# Interface changes in a minibinder against an N-acetyltransferase domain-containing protein

The target was an N-acetyltransferase domain-containing protein.

Target sequence: MPDCEISFNLSRIDFRSTSDLLMASYWGSGRSDETHRRAFANSLCAGAYIGGKQVGFGRAITDRTVFAYLADIIVWPEHRGRGIGTRLVQALIDHPDCKTVTHWSLATNDAHSVYEKLGFKPSTDGRYMRLDRIAPAE

Starting binder sequence: MTSEERIEEIVKRMKEIGIDDEEAEELAQMILSVEPGIQNTFILVLEYVLEGNDKDQVKFIMEEIKEVIKQ

All structures and binding effects described here came from computation, not measurement.

## The binding face of helices 3 and 4

Bearing a change of T to Y at position 41, the binder was predicted to bind far less strongly than the starting design. In helix 3, T41 had rested against target T62 and hydrogen-bonded to the backbone of target D63. The tyrosine touched both residues but made no such bond, and binder I38 also lost its backbone bond to D63. The site probably suited a small polar side chain better than a bulky ring, and T41 was kept.

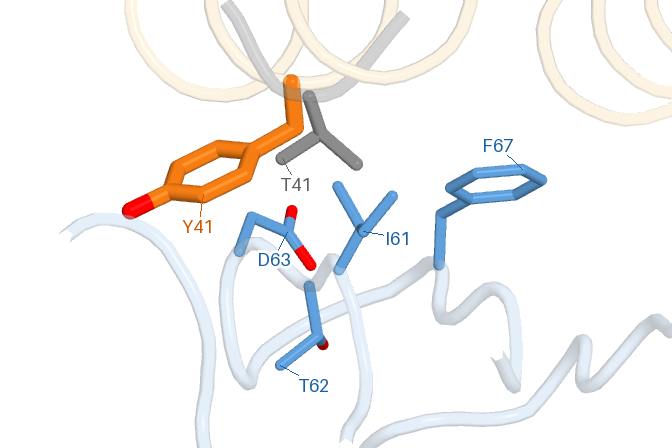
T to Y at position 41, with the old side chain in gray, the new one in orange, and target I61, T62, D63 and F67 in blue. Throughout, dashed lines are the polar contacts of just the one model drawn; the discussion ignores those that don't recur across predictions.

The variant combining F to L at position 42, V to M at position 45, F to Y at position 60 and I to V at position 61 was expected to bind far worse than the starting design. The original residues, on helices 3 and 4, had together covered target I61, F67, Y69, S105 and Y128. The variant could not be placed reliably on the target, so neither a contact nor a single change could be blamed. All four were dropped.

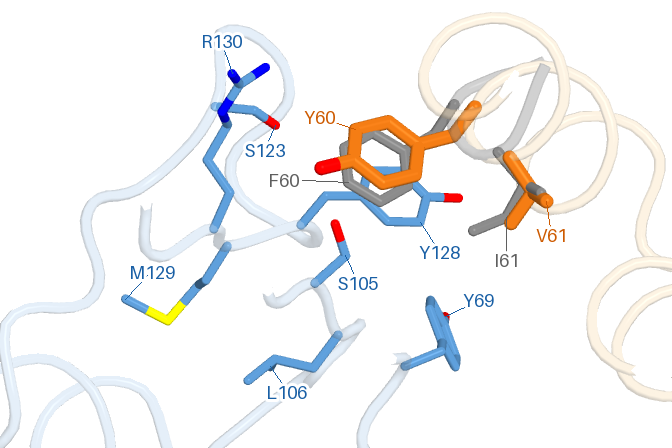
F to Y at position 60 and I to V at position 61, with target Y69, S105 and Y128.

## The patches around target Y128 and D63

As a result of changing Q to H at position 57, predicted affinity increased. Like the glutamine, this helix 4 histidine hydrogen-bonded to target Y69, lay against target Y128 and made a backbone hydrogen bond with it. It also reached target A107, suggesting that the flat ring added packing without sacrificing polar bonds. This variant became the best design so far.

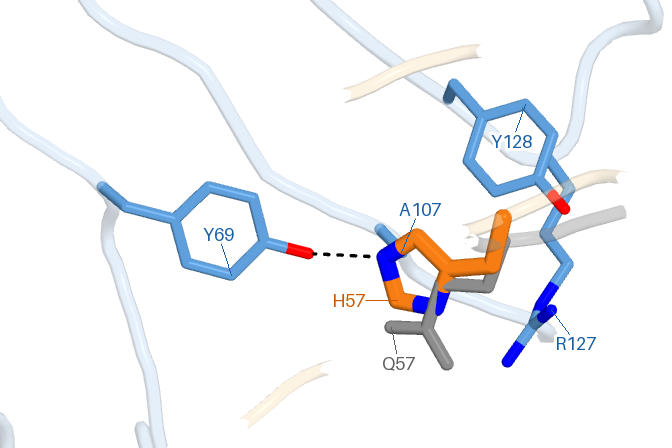
Q to H at position 57, with target Y69, A107, R127 and Y128.

In the modelled complex, the variant with G to A at position 37 bound far less favorably than the best design so far. Either residue, early in helix 3, only grazed target D63, so the contacts did not explain the loss. The alanine was discarded.

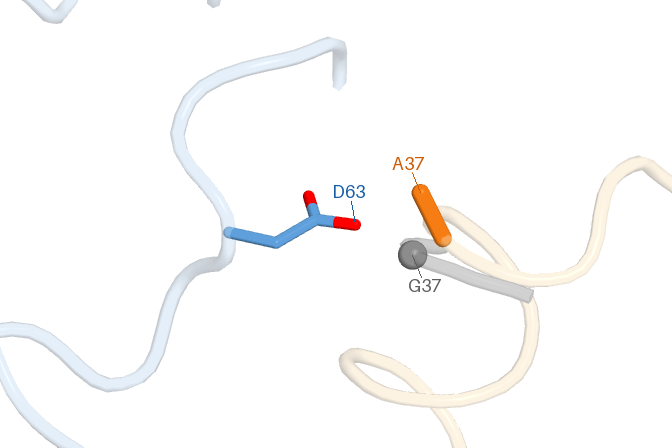
G to A at position 37, with target D63.

Changing I to L at position 38 and F to W at position 60 gave a computed gain in affinity. L38 stayed against target V66 but gave up the backbone hydrogen bond to target D63. W60 kept target S105 and Y128 as neighbors and exchanged S123 for L106, while binder T41 gained contact with target I61. The larger ring may have covered the target strand better, but neither change was tested alone. Both were carried forward.

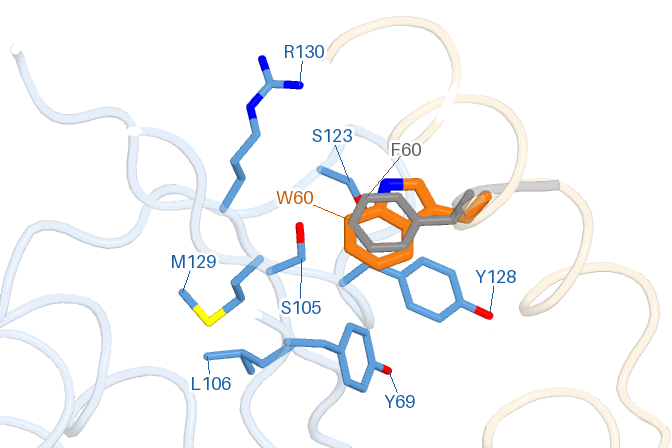
F to W at position 60, with target S105, L106, S123 and Y128.

For the variant with H to I at position 57, predicted binding was weaker than that of the best design so far. Isoleucine preserved the contacts with target A107 and Y128, including the backbone bond, but its side chain could not hydrogen-bond to target Y69. Both glutamine and histidine had made that bond, and histidine's advantage probably lay in combining it with the extra packing. H57 stayed.

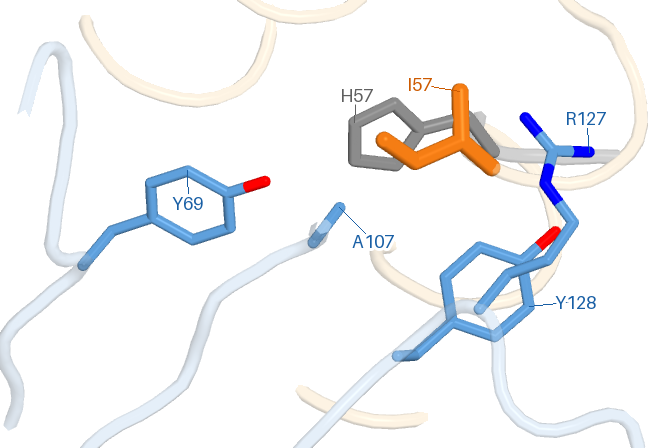
H to I at position 57, with target Y69, A107 and Y128.

With F changed to R at position 42, the binder was predicted to bind less strongly. The arginine formed a salt bridge with target D63, but the phenylalanine's contact with target F67 was lost, and binder L38 shifted from target V66 to D63. An ion pair apparently did not compensate for this hydrophobic packing, and F42 was retained.

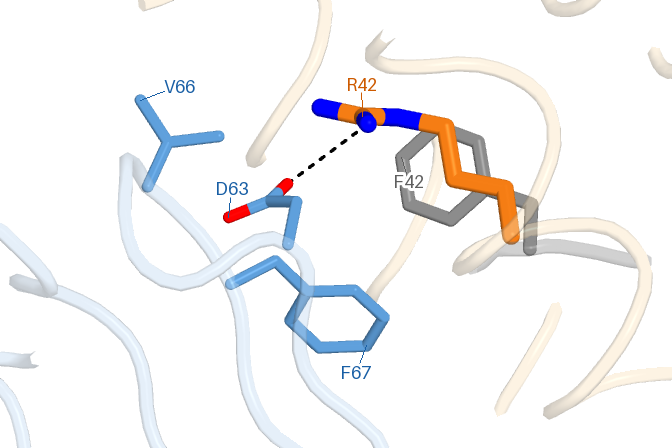
F to R at position 42, with target D63, V66 and F67.

## Across the target's strands

The variant with L to I at position 44 and E to F at position 67 was expected to bind worse than the best design so far. Each new residue kept its predecessor's partners: target N42 and I61 for position 44, and target H103 for position 67. Elsewhere, binder E51 lost its salt bridge with target R31. That loss may have contributed, though it could not be traced to either change, and neither was kept.

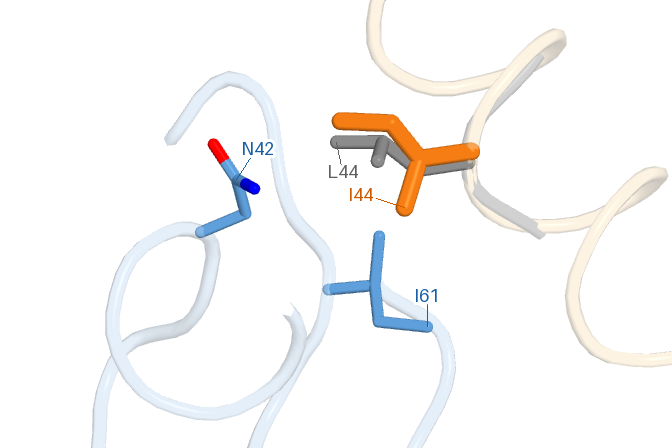
L to I at position 44, with target N42 and I61.

After changes of I to L at position 17, N to L at position 40, W to F at position 60 and I to M at position 65, predicted affinity roughly held. Positions 17, 40 and 65 had no lasting contact with the target before or after. F60 lost target L106 but still lay against S105 and Y128, suggesting that the smaller aromatic ring could suffice. The best design so far was left unchanged.

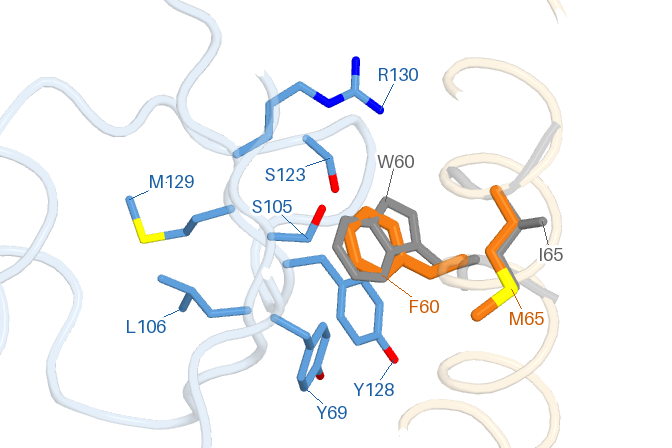
W to F at position 60 and I to M at position 65, with target S105, L106 and Y128.

Modelled with the target, the variant with V to T at position 45 bound about as favorably as the best design so far. This helix 3 residue kept its contact with target Y69 and traded target I61 for F67, while binder V49 also came against Y69. Threonine is close to valine in size and branching, which probably explained the tolerance. V45 remained in place.

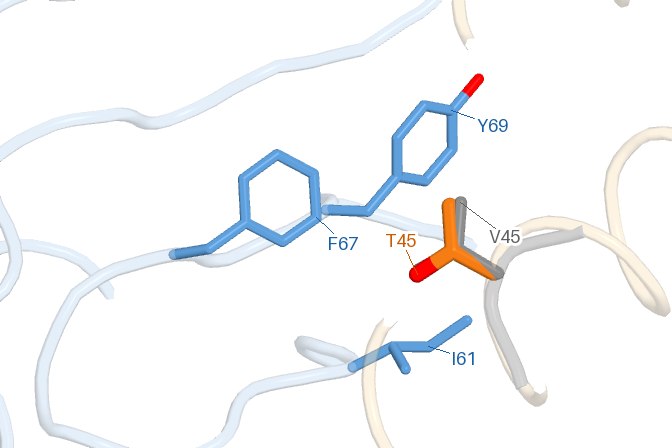
V to T at position 45, with target I61, F67 and Y69.

Changing T to D at position 41 and Y to V at position 48 gave a large computed loss in affinity. D41 preserved the hydrogen bond to the backbone of target D63, but it set a negative charge beside that acidic residue and no longer touched target I61 or F67. Y48 had hydrogen-bonded to target R31 and spanned target R59, I61, Y69 and A71, a surface the short valine hardly reached. Repulsion and lost packing were both plausible causes, and the pair was rejected.

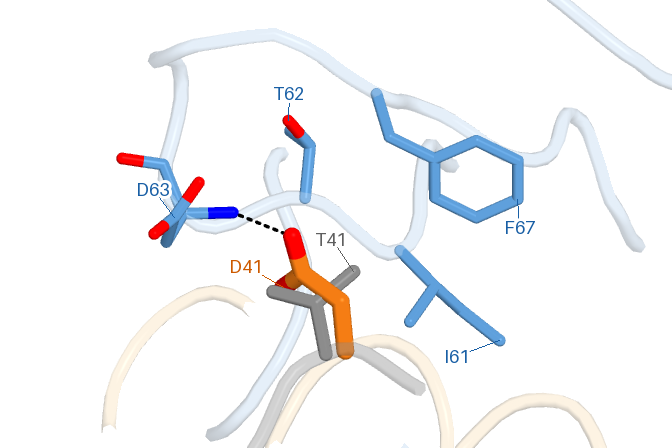
T to D at position 41, with target I61, T62, D63 and F67.

For the variant with D to G at position 56 and W to F at position 60, predicted binding was on par with that of the best design so far. Position 56 only brushed target Y128 in either form, and F60 again kept target S105 and Y128 while losing L106. Among other shifts that may have balanced out, binder E47 gained a salt bridge with target R38 and binder E64 lost its hydrogen bond to target H103. Neither change was adopted.

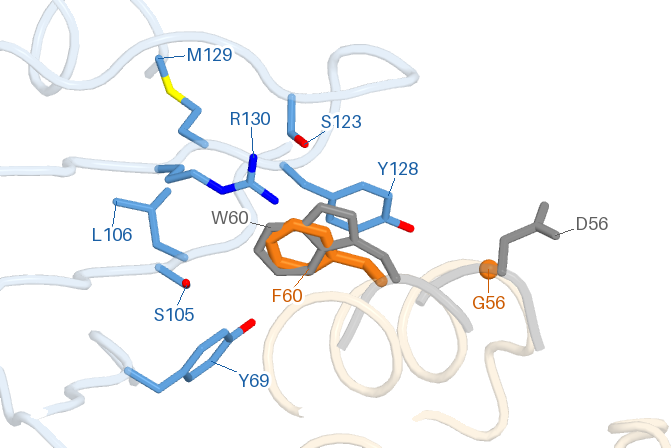
W to F at position 60 and D to G at position 56, with target S105, L106 and Y128.

Bearing T to R at position 41 and W to I at position 60, the binder was predicted to bind far less strongly. R41 bonded to the backbone of target T62 instead of D63 and lost contact with target I61 and F67. I60 touched target D125 and Y128 but not S105 or L106, and binder H57 lost its backbone bond with Y128. Either the long side chain at position 41 or the missing ring at position 60 could have been responsible. Both changes were dropped.

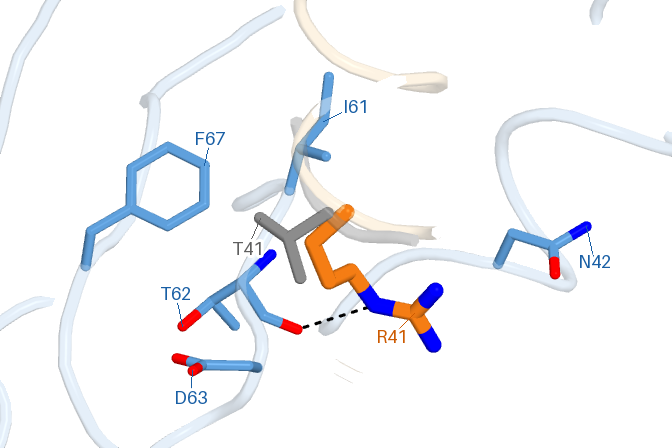
T to R at position 41, with target I61, T62, D63 and F67.

## The edges near target N42, D63 and H103

The variant combining I to L at position 17, G to R at position 37, N to R at position 40 and K to E at position 59 was expected to bind better than the best design so far. Where glycine had scarcely met the target, R37 lay against target D63 and hydrogen-bonded to its backbone. R40 added a hydrogen bond to target N42, while positions 17 and 59 still made no stable contact.

The new bonds offered a likely explanation, although no change was isolated. The result also argued against a strict need for glycine at position 37, where arginine reached a partner that alanine had not engaged. All four changes were carried forward.

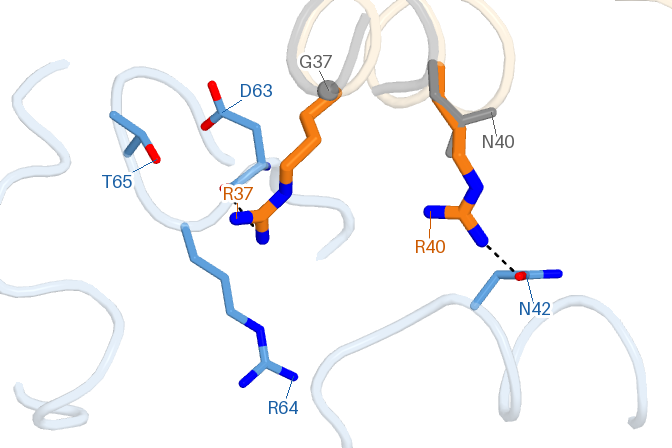
G to R at position 37 and N to R at position 40, with target N42, D63, R64 and T65.

When E was changed to D at position 64, computed affinity stayed about level. The shorter side chain, in helix 4, kept the hydrogen bonds to target H103 and S105 and the salt bridge with target R130. The carboxylate therefore seemed to matter more than the length of the chain carrying it. E64 was retained.

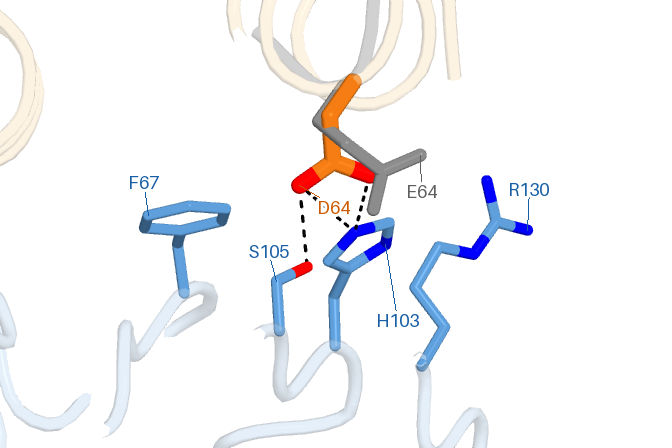
E to D at position 64, with target H103, S105 and R130.

In the modelled complex, the variant with R to L at position 40 bound about as favorably as the best design so far. Leucine lost the hydrogen bond to target N42 and found no regular partner. That bond apparently contributed little, which pointed toward R37 as a source of the earlier gain without proving it. The design kept R40.

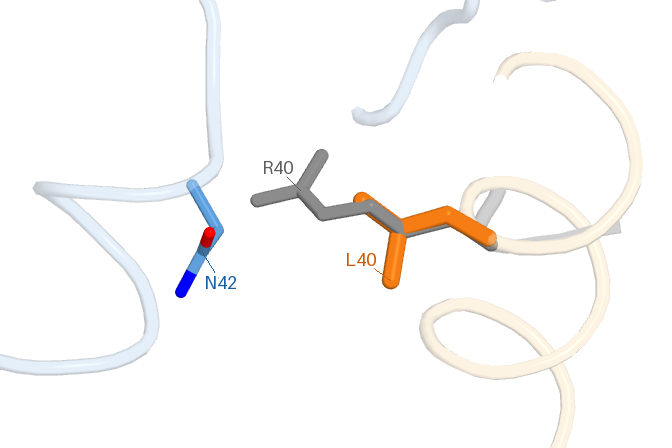
R to L at position 40, with target N42.

Changing L to V at position 38, E to L at position 51, E to L at position 64 and V to L at position 68 gave a predicted loss in affinity. V38 no longer reached target V66, and L51 could not form the salt bridge with target R31. L64 touched target F67 but gave up the polar bonds to target H103, S105 and R130, whereas L68 kept valine's contacts with target F67 and H103. Removing acids that faced arginines was a plausible cause, though the effects could not be separated. None of these changes was kept.

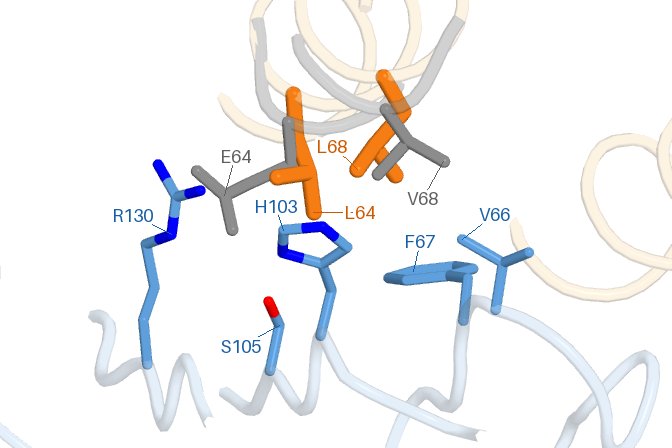
E to L at position 64 and V to L at position 68, with target F67, H103, S105 and R130.

## The whole interface

The best design overall carried I to L at position 17, G to R at position 37, I to L at position 38, N to R at position 40, Q to H at position 57, K to E at position 59 and F to W at position 60. It was predicted to bind far better than the starting design, and its interface was modelled with confidence.

Final binder sequence: MTSEERIEEIVKRMKELGIDDEEAEELAQMILSVEPRLQRTFILVLEYVLEGNDKDHVEWIMEEIKEVIKQ

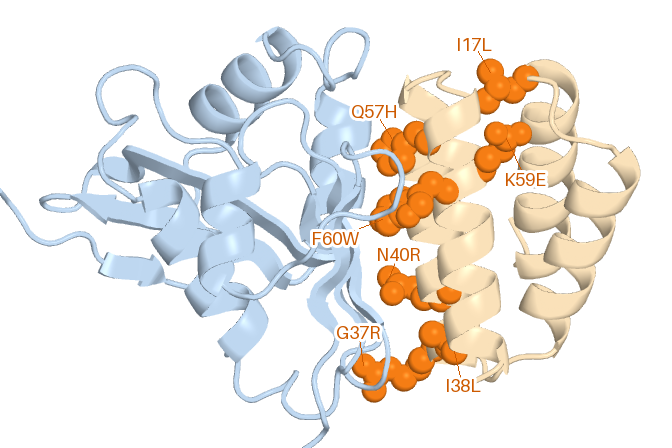
The final complex, with the target in pale blue, the binder in pale orange and the side chains that differ from the start as orange spheres.

On helix 3, the predictions favored a largely hydrophobic face, with binder L38, F42, L44, V45 and Y48 covering target I61, V66, F67, Y69 and A71. Threonine was tolerated at position 45. At position 41 they favored the small, uncharged threonine, bonded to the backbone of target D63. Arginine at position 37 probably helped by engaging the same target residue, while position 40 accepted either arginine or leucine.

On helix 4, they favored histidine at position 57, which combined a hydrogen bond to target Y69 with packing against target A107 and Y128. Position 60 appeared to suit tryptophan or phenylalanine, and position 64 either acid, facing target H103, S105 and R130. Elsewhere, acidic binder E51 and D54 paired with target R31 and R127.

The predictions disfavored alanine at position 37, arginine at position 42 and isoleucine at position 57, and every variant with a bulky or charged residue at position 41 fared much worse. With less certainty, because the changes came in groups, they also argued against shortening Y48, removing the ring at position 60 or replacing the acids at positions 51 and 64 with hydrophobic residues.